# Side-chain substitutions in a nanobody against an actinomycete DNA-binding protein

Our target is a DNA-binding protein from Actinomycetes.

Target sequence: MQGEHTIRLHHTGSRLHGTNDPADGESRLTLDLSVSGAIATGTWKERTAPTGYYRGAVYHGTIQLVVSPHARGMNGRWLGFGKNFIVNSGDWHLEWLEA

Starting nanobody, numbered sequentially like the target: QVQLVESGGGLVQAGGSLRLSCAVSGRTSSIGNVGWFRQAPGKEREFVAGILWKEGPTYVADSAKGRFTISRDNAKNSVYLQMDSLKPEDTALYYCAAGTGFFAPDISDPDEYSYWGQGTQVTVSS

The two are predicted to dock like this:
Amino acid sequence: MQGEHTIRLHHTGSRLHGTNDPADGESRLTLDLSVSGAIATGTWKERTAPTGYYRGAVYHGTIQLVVSPHARGMNGRWLGFGKNFIVNSGDWHLEWLEA
Amino acid sequence: QVQLVESGGGLVQAGGSLRLSCAVSGRTSSIGNVGWFRQAPGKEREFVAGILWKEGPTYVADSAKGRFTISRDNAKNSVYLQMDSLKPEDTALYYCAAGTGFFAPDISDPDEYSYWGQGTQVTVSS
């Protein structure tokens, strides 16, 4: 789908690590998740793009995803904090792409 | 790079409606947040509405809640601002903006937007 980010995931034991491969000036996301059964739970960190007159910011939060091998993806919700300690959350899903 | 082109502005009577369009082109695969901002003469630029491009959660400023709706058309790489029940106070230059965030927790913050359009004028007469 157009506008979809691509995340590279590395599975080592019960850990699942993810990152995008941003072009210069694009936001960088990292994921650090523990996998137990079909559930992946952990943290995310995002540095938004530091381009233009205004610099980007660093955000932290949590995320929990259900892994669905038959549907070839993960689905869940994230939680994070804004600059004034405002809590934000939303849905997020990933579809597995062939390597 | 990413280019944004707004359209759909114009003159309308109070109580009327307009639909603004923002066409997004270029390297659109990295776009994650799109927002509408406006600036009236003598005032600071303010957030109107925003959308997380991929998942579709929308955010609308309090001054526009119940009247304005943001939506997207992935096939046309476009974002729309439907403005209903327009008031003279809505008169402003409306800008489309885009950023590359995944979760953009401060979607109303202009610092989260790297690309900006030239703006389209909306004028609401009484």

Nothing here rests on binding measurements; every structure and every outcome is a computed prediction.

## 1. Phe103 and Pro105

We begin in the binder's CDR3, with leucine in place of Phe103 and serine in place of Pro105. This candidate comes out behind the starting design in the prediction.

Phe103 lies against the target's Leu29, Trp44, Trp78 and Trp92, and leucine keeps the tryptophans but loses Leu29. Serine still touches the target's Tyr59 but gives up proline's packing against Trp44 and Asn88. The pose also shifts. Thinner hydrophobic packing is a plausible cause, though we cannot divide the blame between the substitutions.

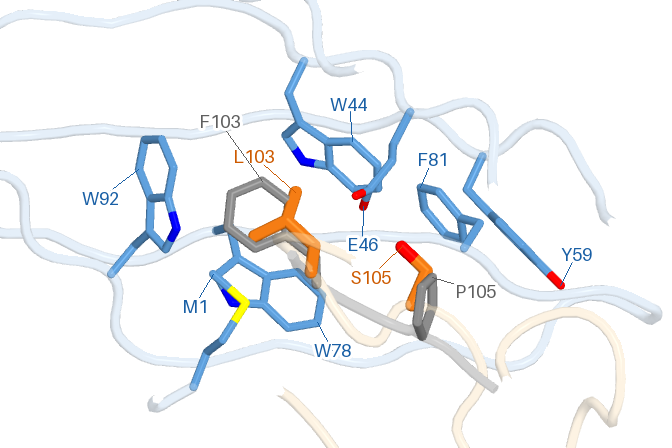
Leucine at 103 and serine at 105 near the target's Trp44, Tyr59, Trp78 and Trp92, with old side chains gray, new ones orange and target residues blue. Here and below, any dashes link polar atoms that lie close in one sampled model; some don't hold up in repeat predictions, and the text doesn't count them.

## 2. Thr100

With proline in place of Thr100, also in CDR3, predicted affinity is lower.

Threonine rests against the target's Glu26 and hydrogen-bonds to its Ser27 through both side chain and backbone. Proline keeps only a backbone bond, and the binder's Ser30 loses its bonds to the target's His5 and Glu26. Proline's rigid ring may suit this stretch of loop poorly.

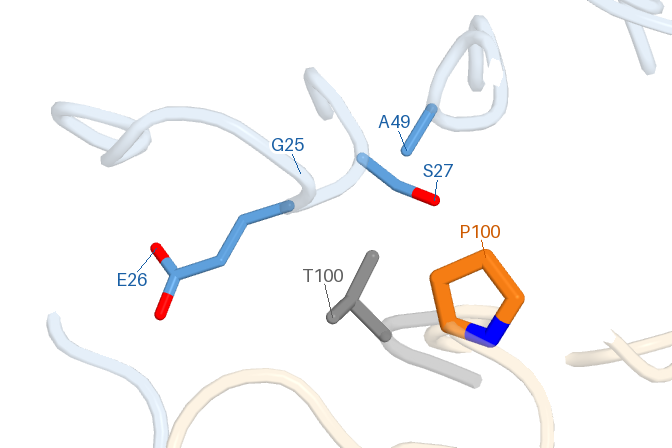
Proline replacing Thr100 beside the target's Gly25, Glu26 and Ser27.

## 3. Phe103

Now take tyrosine in place of Phe103. The candidate is expected to be a weaker binder.

The model finds no reliable pose, so we have no new contacts to inspect. Tyrosine adds just a hydroxyl, which may be hard to accommodate among the target's leucine and tryptophans.

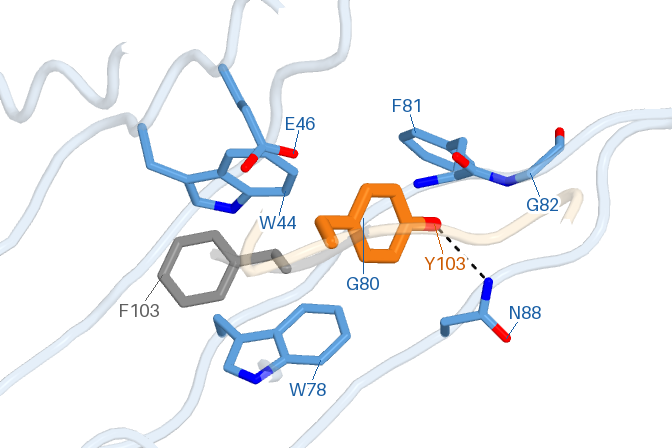
Tyrosine replacing Phe103, with the target's Trp44, Glu46 and Trp78.

## 4. Pro105

Valine in place of Pro105 comes out ahead in the prediction and becomes the baseline, the best design so far, on which we build.

Like proline, valine touches the target's Trp44 and Tyr59 and makes a backbone hydrogen bond to Asn88. It gives up packing against Asn88 but reaches Trp78, Gly80 and Phe81, so a branched hydrophobic group seems to fill this strand surface better. The pose shifts too, bringing the binder's framework residues Glu44 and Arg45 against the target's Tyr53 and Tyr54 loop, which may contribute.

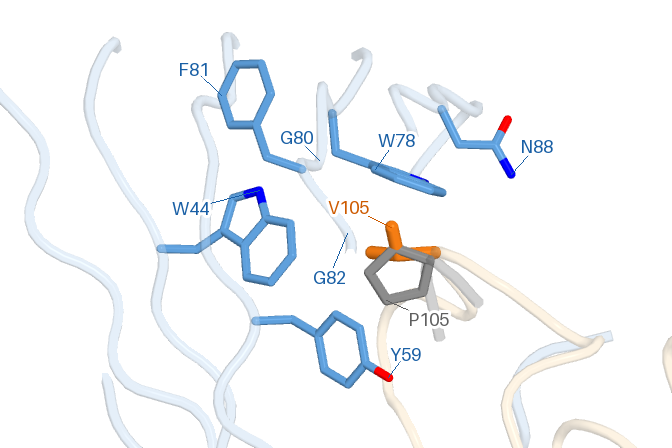
Valine replacing Pro105 among the target's Trp44, Tyr59, Trp78, Gly80 and Phe81.

## 5. Phe103

On this new baseline, we put tyrosine in place of Phe103. Predicted affinity is far lower.

Phenylalanine here also touches the target's Ile63, while tyrosine again yields no trustworthy pose. Seeing this in both backgrounds suggests a pocket with little room, or no partner, for the hydroxyl.

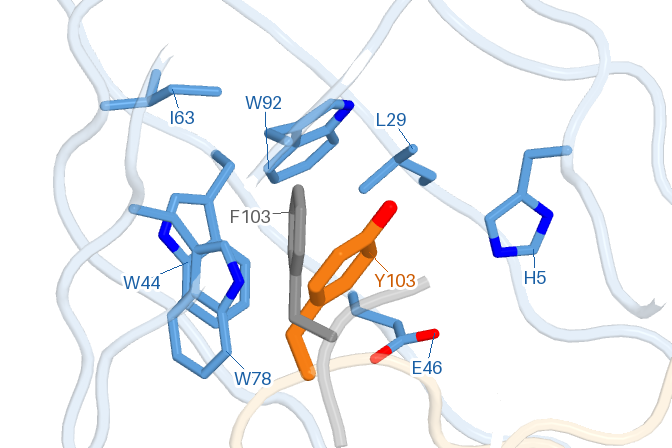
Tyrosine replacing Phe103, with the target's Leu29, Trp44, Ile63, Trp78 and Trp92.

## 6. Lys54

Over in CDR2, isoleucine in place of Lys54 gives what is expected to be a weaker binder.

In the baseline, this lysine forms a salt bridge with the target's Glu4. Isoleucine settles against the target's Gln2 and Gly3 instead, and the framework's hydrogen bonds to the target's Tyr54 disappear. The new packing probably cannot repay those polar losses.

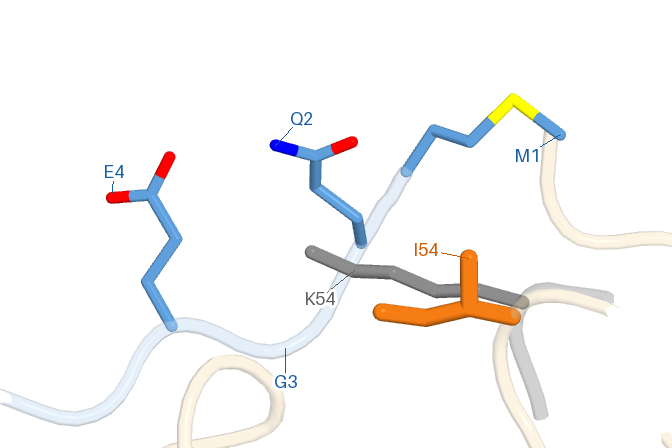
Isoleucine replacing Lys54 near the target's Gln2, Gly3 and Glu4.

## 7. Thr100

Back in CDR3, leucine in place of Thr100 leaves predicted affinity about the same, and we keep threonine.

Leucine packs against the target's Gly25 rather than Glu26 and bonds to Ser27 backbone to backbone. The backbone bond to the target's His5 passes to the binder's Gly101. So the hydroxyl looks dispensable, and proline's earlier trouble more likely came from its backbone constraints.

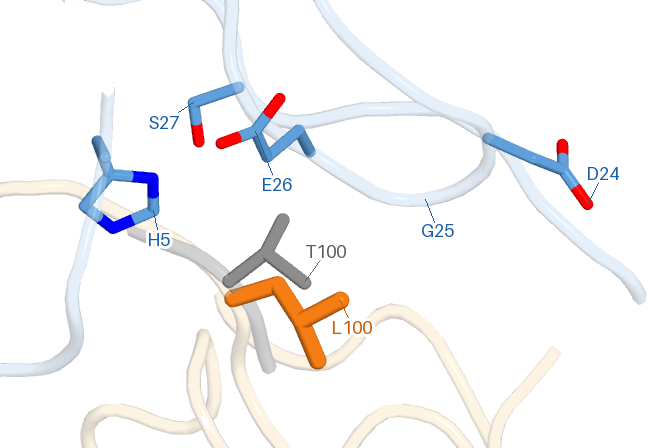
Leucine replacing Thr100 near the target's His5, Gly25, Glu26 and Ser27.

## 8. Gly101

Next door, leucine in place of Gly101 comes out roughly level in the prediction and is not adopted.

Glycine only grazes the target's His5, Ser27 and Glu46. Leucine does likewise and also brushes Thr48. There seems to be room for a side chain, but little for it to grip.

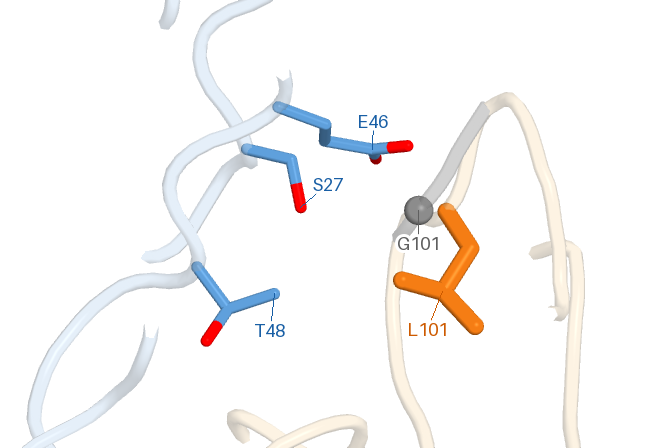
Leucine replacing Gly101 near the target's Ser27, Glu46 and Thr48.

## 9. Gly32 and Ala104

Here we have leucine in place of Gly32 in CDR1, together with valine in place of Ala104 in CDR3. The candidate is expected to be a stronger binder, and both substitutions join the baseline.

Both original residues make only glancing contact. Leucine now packs against Gln2 at the target's N-terminus, and residue 104 gains a backbone hydrogen bond to the target's Asn88. Elsewhere, the binder's Trp116 meets the target's Thr51 and Tyr54, though framework hydrogen bonds to that tyrosine are lost. The added bulk may seat the loops better, but neither substitution is tested alone.

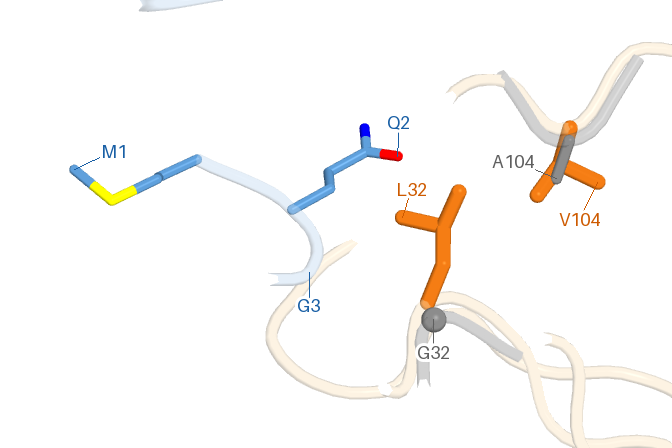
Valine replacing Ala104 and leucine replacing Gly32, with the target's Met1, Gln2 and Gly3.

## 10. Phe102 and Asp106

Consider isoleucine in place of Phe102 and serine in place of Asp106, both in CDR3. The pair comes out behind in the prediction.

Phe102 spans the target's His5, Ile7, Asn20, Leu29, Glu46 and Trp92. Isoleucine no longer packs against Ile7 or Glu46, although the backbone bond to Glu46 survives. Serine scarcely reaches the target's Ile86, where aspartate rested. Each substitution shrinks a side chain and sheds contact, so either could be responsible.

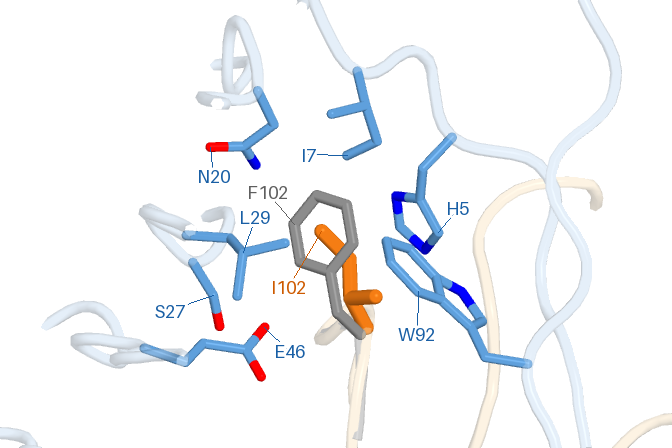
Isoleucine replacing Phe102 among the target's His5, Ile7, Asn20, Leu29, Glu46 and Trp92.

## 11. Thr28

With isoleucine in place of Thr28 in CDR1, predicted affinity is essentially unchanged, and the baseline stands.

Neither residue has any consistent contact with the target, so the extra hydrophobic surface presumably has nothing to bury itself against.

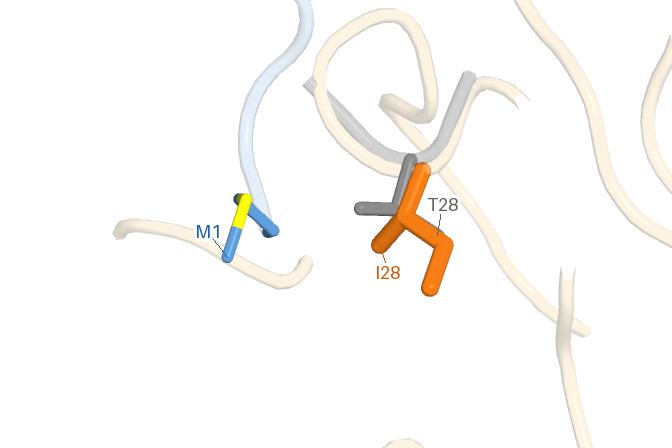
Isoleucine replacing Thr28, with the target's Met1.

## 12. Ser29

Aspartate in place of Ser29, also in CDR1, is expected to bind about as well as the baseline, which keeps its serine.

Serine makes a backbone-to-backbone hydrogen bond with the target's Glu4. Aspartate loses it and puts a negative charge near that glutamate. You might expect a penalty, and the contacts do not explain its absence.

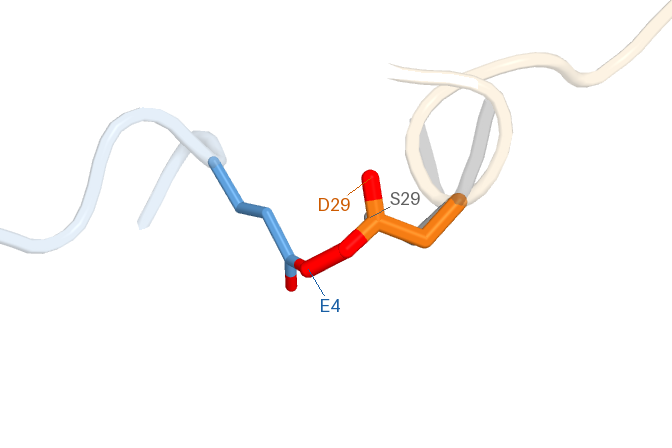
Aspartate replacing Ser29 next to the target's Glu4.

## 13. Phe103

Returning to CDR3, serine in place of Phe103 lowers predicted affinity.

Serine keeps the backbone bond to the target's Glu46, still touches Trp44 and Trp78, and even hydrogen-bonds to Trp92. But packing against Leu29, Ile63 and Trp92 is gone. A polar bond apparently cannot make up for leaving this hydrophobic pocket underfilled.

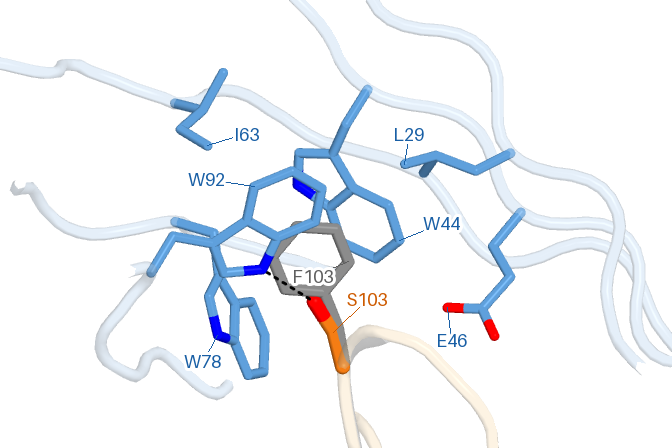
Serine replacing Phe103 among the target's Leu29, Trp44, Ile63, Trp78 and Trp92.

## 14. Gly101

Glutamine in place of Gly101 comes out about even in the prediction, so glycine stays.

The baseline's backbone bond to the target's His5 gives way to packing against its Glu46. As with leucine, this CDR3 position seems to accept a larger residue without rewarding it.

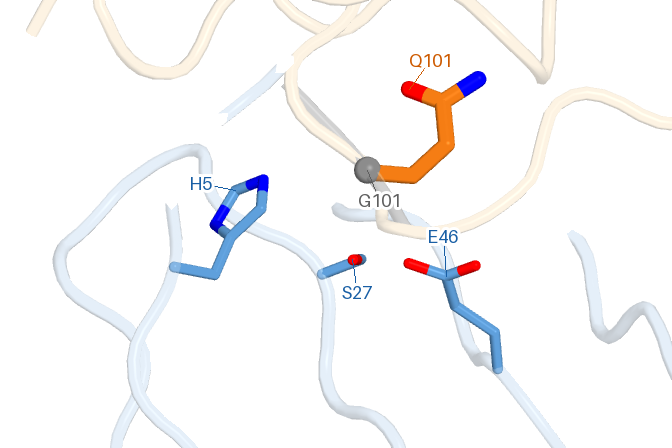
Glutamine replacing Gly101 near the target's His5, Ser27 and Glu46.

## 15. Glu112

Later in CDR3, we try leucine in place of Glu112. Predicted affinity is higher, and this candidate becomes the baseline.

Both residues lie against the target's Tyr59. The hydrogen bonds that glutamate made in the starting design are already gone, so leucine may simply offer the ring a better hydrophobic partner, with no charge to bury. The binder's Val105 also gains packing against the target's Trp78 and Gly82, while losing its backbone bond to Asn88.

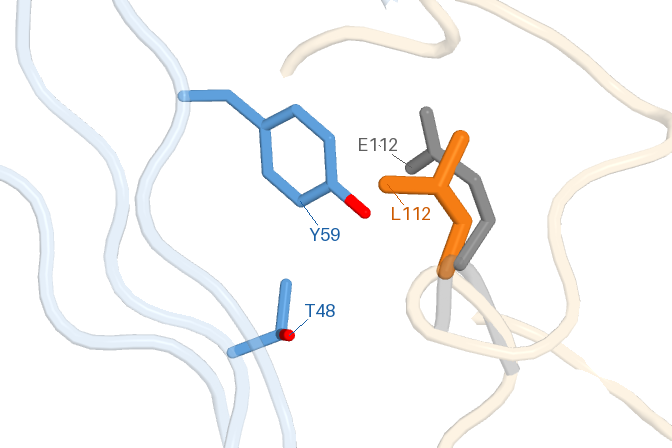
Leucine replacing Glu112 beside the target's Thr48 and Tyr59.

## 16. Leu112

At the same position, serine in place of Leu112 is expected to make a much weaker binder.

Serine still touches the target's Tyr59, so that contact alone does not explain the drop. Elsewhere, some polar bonds form, but the binder's Gln39, Phe102 and Val105 lose contacts with the target's Tyr53, Trp92 and Gly82, respectively. Taken with glutamate, this suggests that the site favors nonpolar bulk, which may also steady the loop.

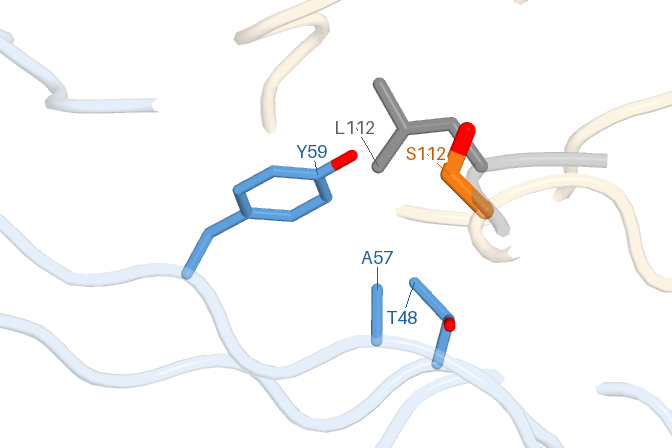
Serine replacing Leu112 near the target's Thr48, Ala57 and Tyr59.

## 17. Phe103

With proline in place of Phe103, the candidate comes out behind in the prediction, and phenylalanine stays.

Proline touches the target's Trp44, Trp78 and Trp92 but misses Leu29 and Ile63. Having no amide hydrogen, it also loses the backbone bond to Glu46. It probably falls short in both reach and backbone chemistry.

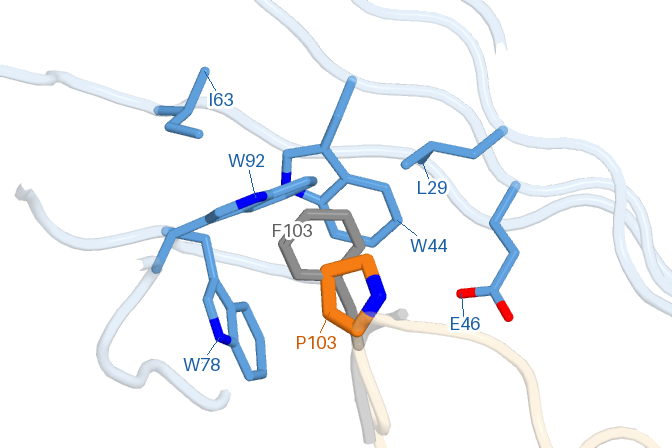
Proline replacing Phe103 among the target's Leu29, Trp44, Glu46, Ile63, Trp78 and Trp92.

## What this target wants from a binder

The best design is candidate 15, carrying leucine at 32, valine at 104 and 105, and leucine at 112. It comes out far ahead of the start in the prediction, with a confidently modelled interface.

Final sequence: QVQLVESGGGLVQAGGSLRLSCAVSGRTSSILNVGWFRQAPGKEREFVAGILWKEGPTYVADSAKGRFTISRDNAKNSVYLQMDSLKPEDTALYYCAAGTGFFVVDISDPDLYSYWGQGTQVTVSS

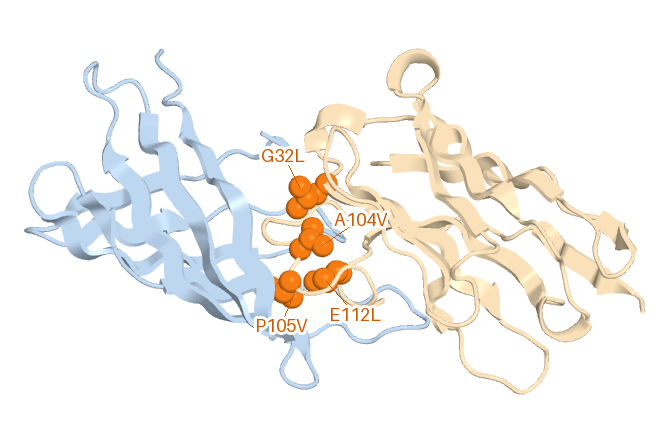
The final complex, with the target pale blue, the binder pale orange and side chains that differ from the start as orange spheres.

The predictions favor a hydrophobic CDR3 laid against the target's strands. At its center, they want phenylalanine at 103, filling the pocket formed by the target's Leu29, Trp44, Ile63, Trp78 and Trp92. The neighboring Phe102 covers the target's His5, Ile7 and Leu29, and both make backbone bonds to its Glu46. Valine suits 105, against the target's Trp44, Tyr59 and Trp78, and leucine suits 112, against Tyr59. Leucine at 32 and valine at 104 are supported only as a pair, and the case for keeping Phe102 and Asp106 is likewise a joint one.

Around that core, the modelled binder's Asp109 and Asp111 form salt bridges with the target's Lys83, and its framework meets the target's Tyr53 and Tyr54, though no substitution tests these directly. Binder positions 28, 29 and 101 tolerate what is tried without predicted gain, as does 100 with leucine.

The predictions argue against tyrosine or smaller residues at 103, proline at 100, isoleucine at 54, and a small polar side chain at 112.